# Nanobody variants against an ArsR family regulator

The target is a DNA-binding transcriptional regulator of the ArsR family, from Pseudomonadota.

Target sequence: MTQLQVRRTEAANACIEVLDTAFFNALCEPVRVQLVRALVLQGEADIQTIAAGFKQDRSVISRHLQVLEKAGIVFSTKTGRHQIFQLNGPEIVERMEAMLRLMRTLVPICCPGR

Starting nanobody, numbered sequentially: QVQLVESGGGLVQAGGSLRLSCAASGRTFSRYNMGWFRQAPGKEREFVAAISSDGGRTYYADSVKGRFTISRDNAKNTVYLQMNSLKPEDTAVYYCAAGYGGLGSGLYGVLVTYWGQGTQVTVSS

Structure prediction before any mutation:
Amino acid sequence: MTQLQVRRTEAANACIEVLDTAFFNALCEPVRVQLVRALVLQGEADIQTIAAGFKQDRSVISRHLQVLEKAGIVFSTKTGRHQIFQLNGPEIVERMEAMLRLMRTLVPICCPGR
Amino acid sequence: QVQLVESGGGLVQAGGSLRLSCAASGRTFSRYNMGWFRQAPGKEREFVAAISSDGGRTYYADSVKGRFTISRDNAKNTVYLQMNSLKPEDTAVYYCAAGYGGLGSGLYGVLVTYWGQGTQVTVSS
């Protein structure tokens, strides 16, 4: 393989490892994007408060929140009997910054124009 | 925010063994891919080994395959590098690294988010 072919193969593999992740899969569902929006607006909320703004029932909303939590996009804490959900802003930023670093590395390899 | 602290470095005779540890502080250790890099005096930092966040995939530089083994314990927020059959050429500062992707590629270093401060390994002939 040429040096360029080696670099392109490495870049393609790195793309798959960053793009094919639970993080992006969690955001590829419109209801989960709307849940993120709801938490941006409210700051934090329990499941009952979040679900009141959605047509889906509480159990469906809870499952979507669990997907977001497993992906690191939201986190929850227990306060008494309530589970309070919030956005995990610092982790979201870390992942986006890593993605940006990858894209900056890939542009000279895939797109060598001027 | 994650802090990485390496330990286990030292002086060892050629042919000997050392086990490096890297303790991670902060949240979400289990979502990071972890790895080890090393830097000998006057040389650029080079990749040594990496392990996926779930531990199911491992990668090694050709120069260490068969001699070094990376592992992780997510319950203890710790990654390890078992170094056997050490050679003088393995002398370097070893750095723990945490990041999100790029395993098995030359781009892993670009995707590192956190670096440790390093631990010295010296292999005498």

All structures here are computer models, and their effects on binding are predicted, not measured.

## Tyr100→Phe + Thr113→Ser

The starting nanobody has no reliable docked position, so neither CDR3 residue has known contacts. The predicted effect is neutral. The mutant cannot be placed either, and the start remains the reference.

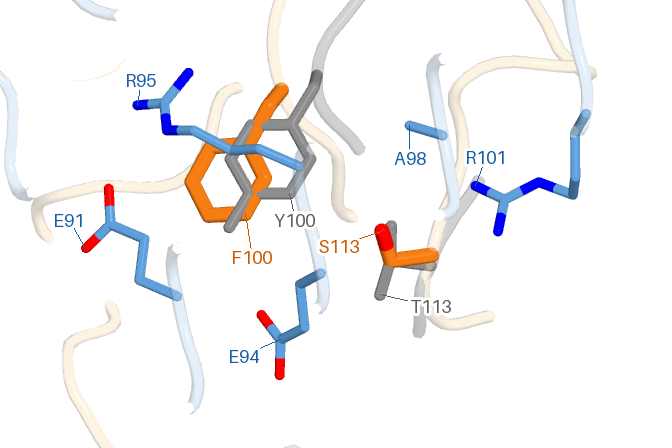
Tyr100→Phe + Thr113→Ser near target Glu91, Glu94 and Arg95, with old side chains gray, new ones orange and target residues blue. Each close-up shows one of several predicted models, with close polar atoms joined by dashes; the text goes by what most predictions agree on, which may be fewer bonds.

## Thr28→Gly + Leu103→Ile + Leu107→Tyr + Leu111→Val

One CDR1 and three CDR3 residues change, none with an established partner. The mutant comes out ahead in the prediction and becomes the reference. Tyr107 rests against target Glu10, Ala11, Ala14, Leu102, Thr105 and Ile109, while Val111 meets target Leu102. The Ile103 backbone hydrogen-bonds to target Glu17, and Gly28 makes no lasting contact. A ring covering this largely nonpolar patch plausibly anchors the loop, though no replacement is isolated.

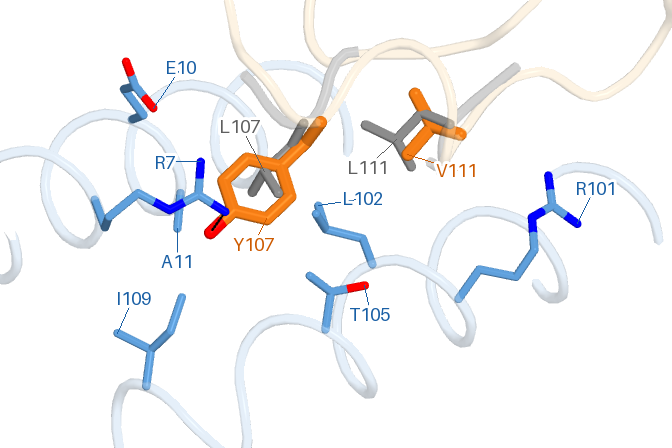
Leu107→Tyr + Leu111→Val near target Ala11, Leu102, Thr105 and Ile109.

## Tyr32→Arg

In CDR1, Tyr32 hydrogen-bonds to target Glu94. The predicted effect is positive, and Arg32 is carried forward. It forms a salt bridge with the same glutamate, so charge complementarity likely explains the gain.

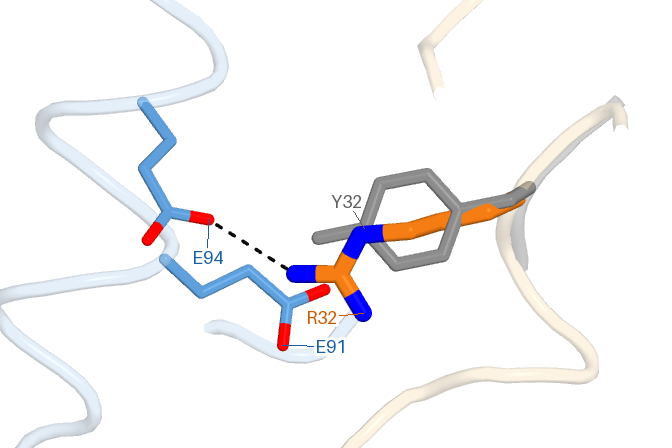
Tyr32→Arg beside target Glu91 and Glu94.

## Val112→Trp

Val112 in CDR3 hydrogen-bonds through its backbone to target Arg101. The mutant draws level in silico and is not kept. Trp112 finds no stable partner, and Tyr107 loses target Glu10 and Ala14. New contacts from Val111 to target Ala98 and Arg101 may compensate.

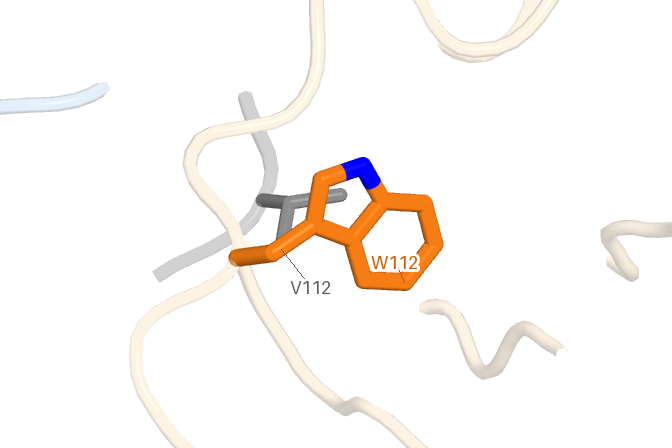
Val112→Trp, with no target residue near enough to draw.

## Arg31→Lys + Thr113→Arg

Arg31 in CDR1 lies against target Ala71 and Gly72 and forms a salt bridge with Glu91. Thr113 touches target Glu94. The mutant falls far behind in the prediction, with no dependable binding mode left. Lysine may not reproduce arginine's geometry, or Arg113 may be too bulky, but no contacts remain to judge by.

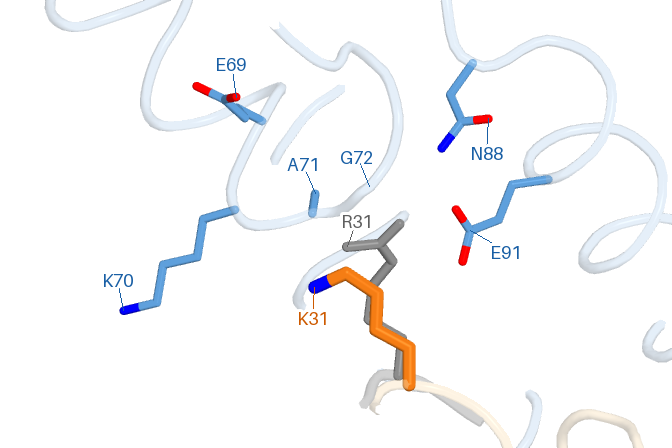
Arg31→Lys near target Ala71, Gly72 and Glu91.

## Arg31→Leu + Ser105→Phe + Val111→Ala + Tyr114→Thr

Arg31 pairs with target Glu91, Ser105 grazes target Glu10 and Ala14, Val111 meets target Leu102, and Tyr114 hydrogen-bonds to target Glu94. This combination underperforms in silico. Leu31 touches Glu91 without a charge, although Arg32 picks up the salt bridge. Ala111 keeps its partner, Phe105 and Thr114 only brush the target, and Tyr107 loses target Leu102. The cost may be shared among several sites.

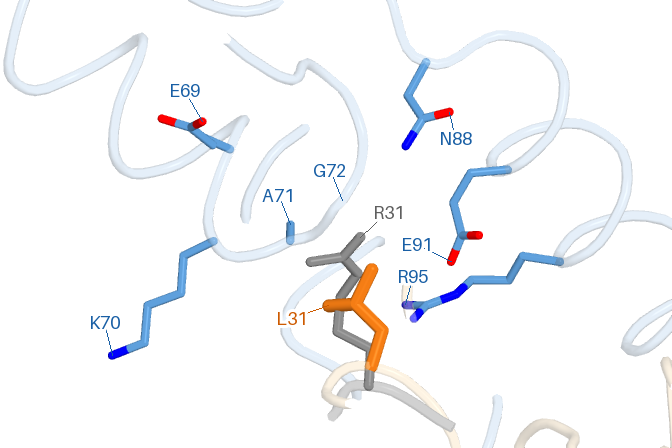
Arg31→Leu near target Gly72, Glu91 and Arg95.

## Arg31→Ile + Arg32→Ile + Tyr100→His + Tyr107→Glu

The arginines pair with target Glu91 and Glu94, Tyr100 contacts target Glu91 and Arg95, and Tyr107 covers the nonpolar patch. The predicted effect is strongly negative, and the mutant cannot be docked reliably. Removing both salt bridges while putting an acid on a hydrophobic surface is a likely cause.

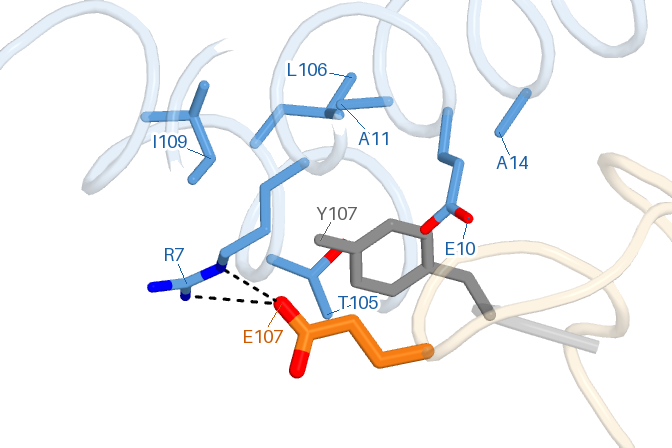
Tyr107→Glu near target Glu10, Ala14, Leu106 and Ile109.

## Gly101→Arg + Ser105→Ile

In CDR3, Gly101 skims target Glu17, and Ser105 skims target Glu10 and Ala14. The mutant comes out behind in the prediction. The new Arg101 forms a salt bridge with target Asp20 and bonds to the Glu17 backbone, while Ile105 meets target Asn13, Ala14 and Glu17. However, Gly102 and Ile103 lose their backbone hydrogen bonds to Glu17, suggesting that the larger side chains displace the loop.

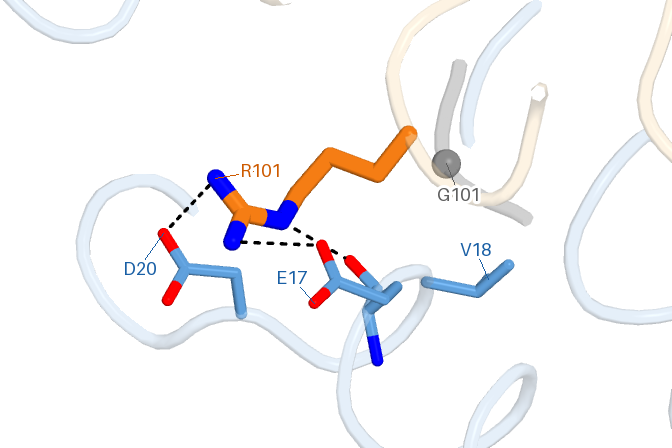
Gly101→Arg near target Glu17, Val18 and Asp20.

## Arg31→Leu + Tyr100→Phe + Gly104→Gln + Val111→Met

Arg31 and Tyr100 both bond to target Glu91, Gly104 grazes target Glu17, and Val111 touches target Leu102. In silico, the mutant underperforms. Met111 reaches target Val18, Ala98, Met99 and Leu102, but Gln104 holds nothing and Ile103 loses its bond to Glu17. Leu31 and Phe100 cannot bond to Glu91, and a new bridge from Arg32 apparently does not make up the deficit.

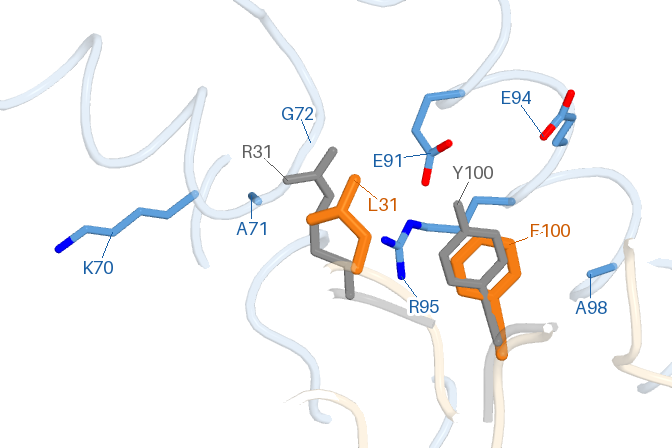
Arg31→Leu + Tyr100→Phe near target Gly72, Glu91 and Arg95.

## Gly101→Met + Tyr107→Phe

Gly101 lies at the edge of target Glu17, and Tyr107 occupies the nonpolar patch. The prediction is essentially unchanged, and the reference stays. Phe107 covers much the same surface, so the hydroxyl seems dispensable. Met101 finds no partner. The backbone bonds to Glu17 disappear here too, so their loss alone need not be costly.

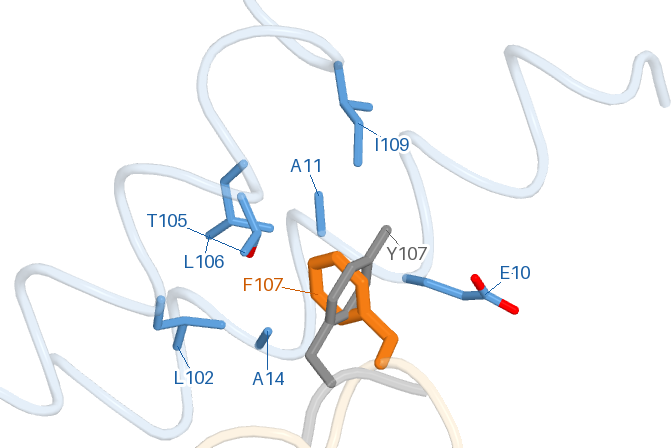
Tyr107→Phe near target Ala14, Leu102, Leu106 and Ile109.

## Tyr100→Phe + Thr113→Ser, revisited

In the current reference, Tyr100 hydrogen-bonds to target Glu91 and leans on Arg95, while Thr113 touches target Glu94. The pair outperforms in silico and is adopted. Phe100 lies against target Glu91, Glu94 and Arg95, and Ser113 hydrogen-bonds to Glu94 as Tyr114 gives up that bond. These replacements did nothing at the start, probably because they refine an interface that must already exist.

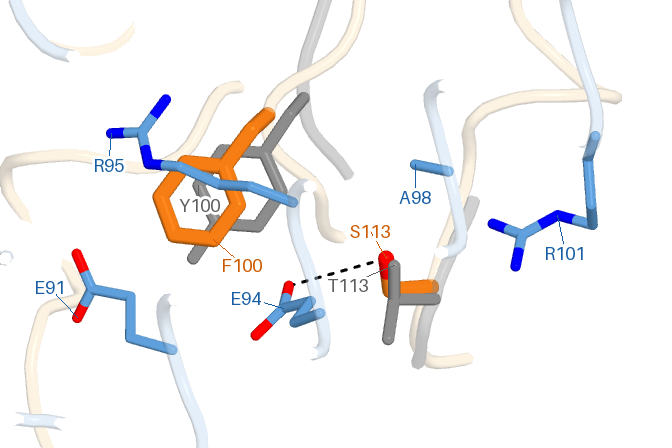
Tyr100→Phe + Thr113→Ser beside target Glu91, Glu94 and Arg95.

## Arg32→Tyr + Gly104→Leu

Arg32 forms its salt bridge with target Glu94, and Gly104 has no consistent contact. The mutant comes out far behind in the prediction. Tyr32 offers only a hydrogen bond, while Leu104 settles against target Glu17. The lost charge fits the earlier result at position 32, though leucine may contribute.

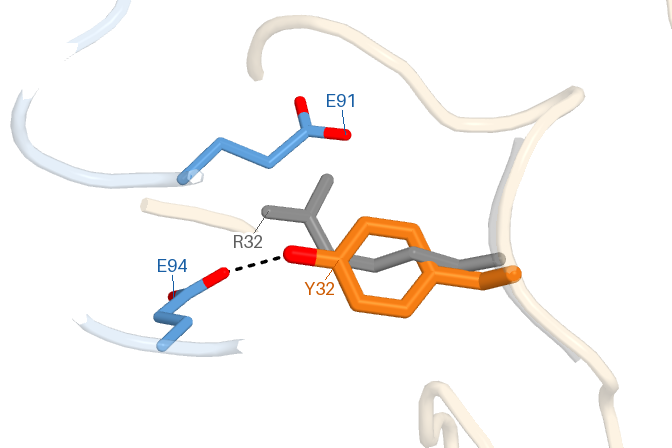
Arg32→Tyr beside target Glu91 and Glu94.

## Gly104→Met

Gly104, still without a partner, now changes alone. The predicted effect is negligible, so glycine stays. Met104 only brushes target Glu17. Bulk appears tolerable here, which points further toward Arg32→Tyr in the previous mutant.

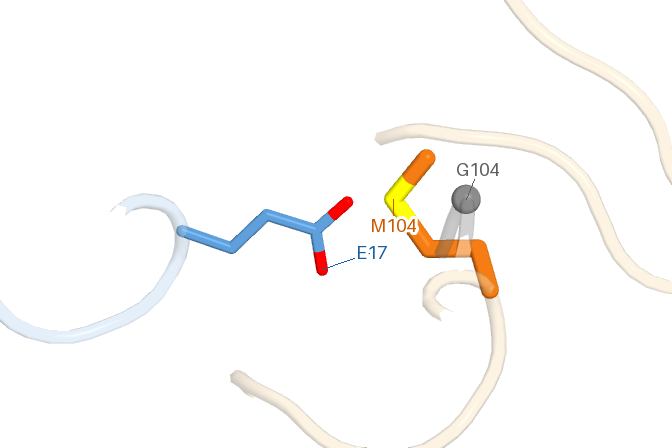
Gly104→Met near target Glu17.

## Tyr114→Phe

Tyr114 rests against target Glu94. The mutant ties with the reference in silico and is set aside. Phe114 keeps the contact, suggesting that the ring suffices.

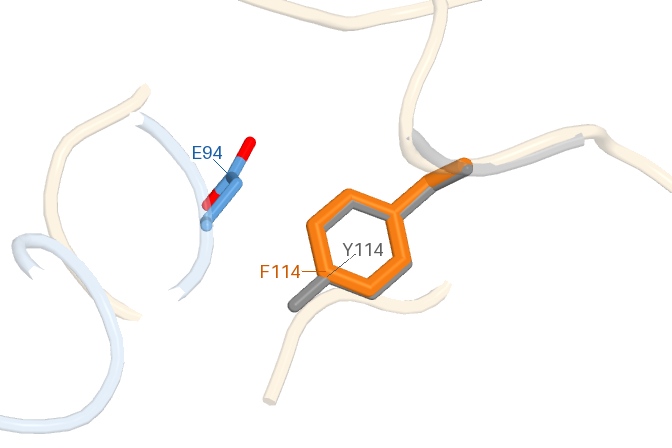
Tyr114→Phe beside target Glu94.

## Arg27→Lys + Val110→Phe + Ser113→Lys + Tyr114→Gln

Arg27 in CDR1 touches target Phe75, and Val110 lies against target Arg101, bonding through its backbone. Ser113 and Tyr114 contact target Glu94. The mutant underperforms by a wide margin in silico. Lys113 bridges to target Glu97 and Gln114 bonds to Glu94, but the nanobody shifts. Lys27 and Phe110 disengage, and Tyr107 loses target Glu10 and Ala14. These losses probably outweigh the new polar bonds.

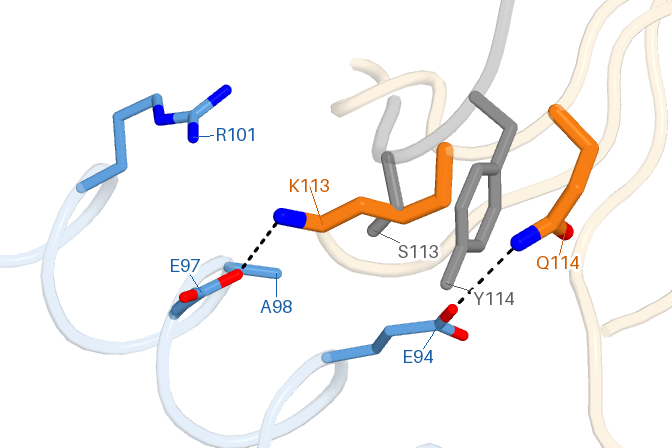
Ser113→Lys + Tyr114→Gln near target Glu94, Glu97 and Arg101.

## Gly99→Lys

Gly99 in CDR3 makes slight contact with target Glu94. The predicted effect is negative. Lys99 forms no lasting interaction despite the nearby acid. The contacts do not explain the loss, though the loop may need glycine's small size or flexibility.

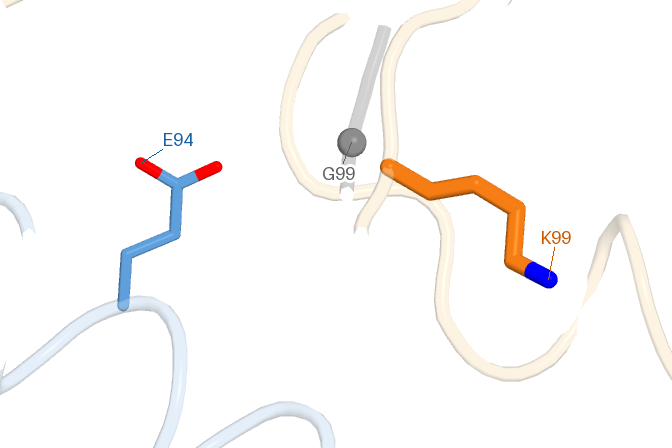
Gly99→Lys near target Glu94.

## Arg31→Met + Tyr114→Phe

Arg31 touches target Gly72 and pairs with Glu91, but sits close to the like-charged target Arg95. Tyr114 rests on target Glu94. In the prediction, the mutant comes out behind. Met31 only skims its neighbors, while Phe114 keeps its contact. Since Tyr114→Phe alone is neutral, the loss likely comes from position 31, where the salt bridge seems worth the repulsion.

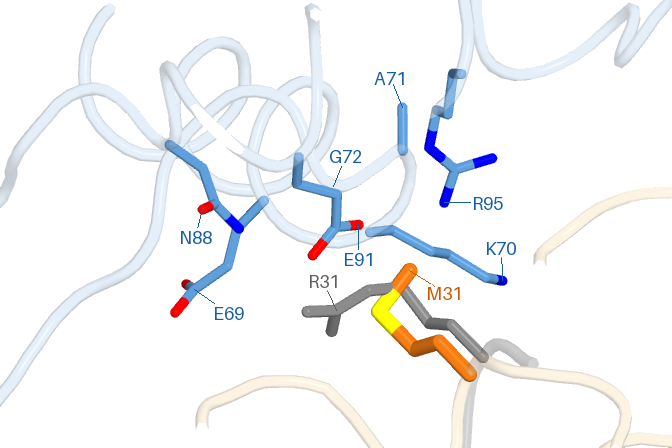
Arg31→Met near target Gly72, Glu91 and Arg95.

## Tyr108→Phe + Gly109→Glu

Neither CDR3 residue engages the target consistently. The mutant outperforms in silico and becomes the reference. The new side chains also lack partners, but Val111 gains target Ala98, and Arg31 no longer crowds target Arg95. The benefit may be indirect, through loop shape, and cannot be assigned to either replacement.

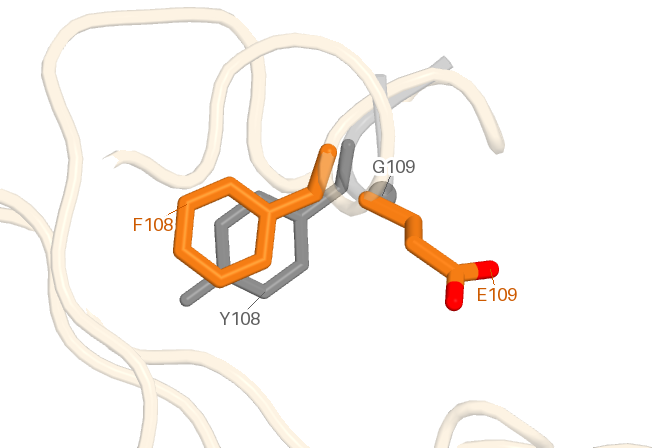
Tyr108→Phe + Gly109→Glu, with no target residue within drawing distance.

## The final design and what the target favors

The best design has a confidently modelled interface and comes out far ahead of the start in the prediction. It carries Thr28→Gly + Tyr32→Arg + Tyr100→Phe + Leu103→Ile + Leu107→Tyr + Tyr108→Phe + Gly109→Glu + Leu111→Val + Thr113→Ser.

Final sequence: QVQLVESGGGLVQAGGSLRLSCAASGRGFSRRNMGWFRQAPGKEREFVAAISSDGGRTYYADSVKGRFTISRDNAKNTVYLQMNSLKPEDTAVYYCAAGFGGIGSGYFEVVVSYWGQGTQVTVSS

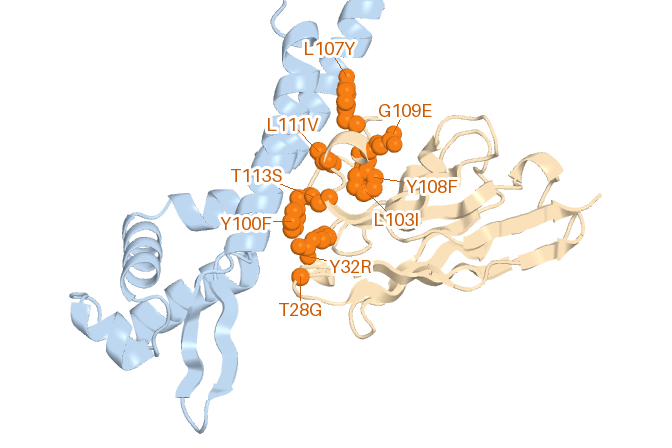
The final complex, with the target pale blue, the nanobody pale orange and side chains that differ from the start as orange spheres.

The predictions favor arginines at binder positions 31 and 32, facing target Glu91 and Glu94. Phe100, Ser113 and an aromatic ring at 114 complete that region. They also favor an aromatic residue at binder position 107, over target Ala14, Leu102 and Leu106, with Val111 against target Ala98.

Further modelled support comes from Arg27 on target Phe75, a salt bridge from Arg57 in CDR2 to target Glu17, and backbone hydrogen bonds from Gly102 and Ile103 to target Glu17 and from Val110 and Val112 to target Arg101.

The predictions argue against replacing Arg31 or Arg32, and against lysine at binder position 99. Glutamate at 107 and long basic side chains at 101 or 113 are also suspect, although they appear only in combinations. Extra bulk at 104 or 112 brings no predicted gain, and a new salt bridge does not appear to pay when it unsettles the existing interface.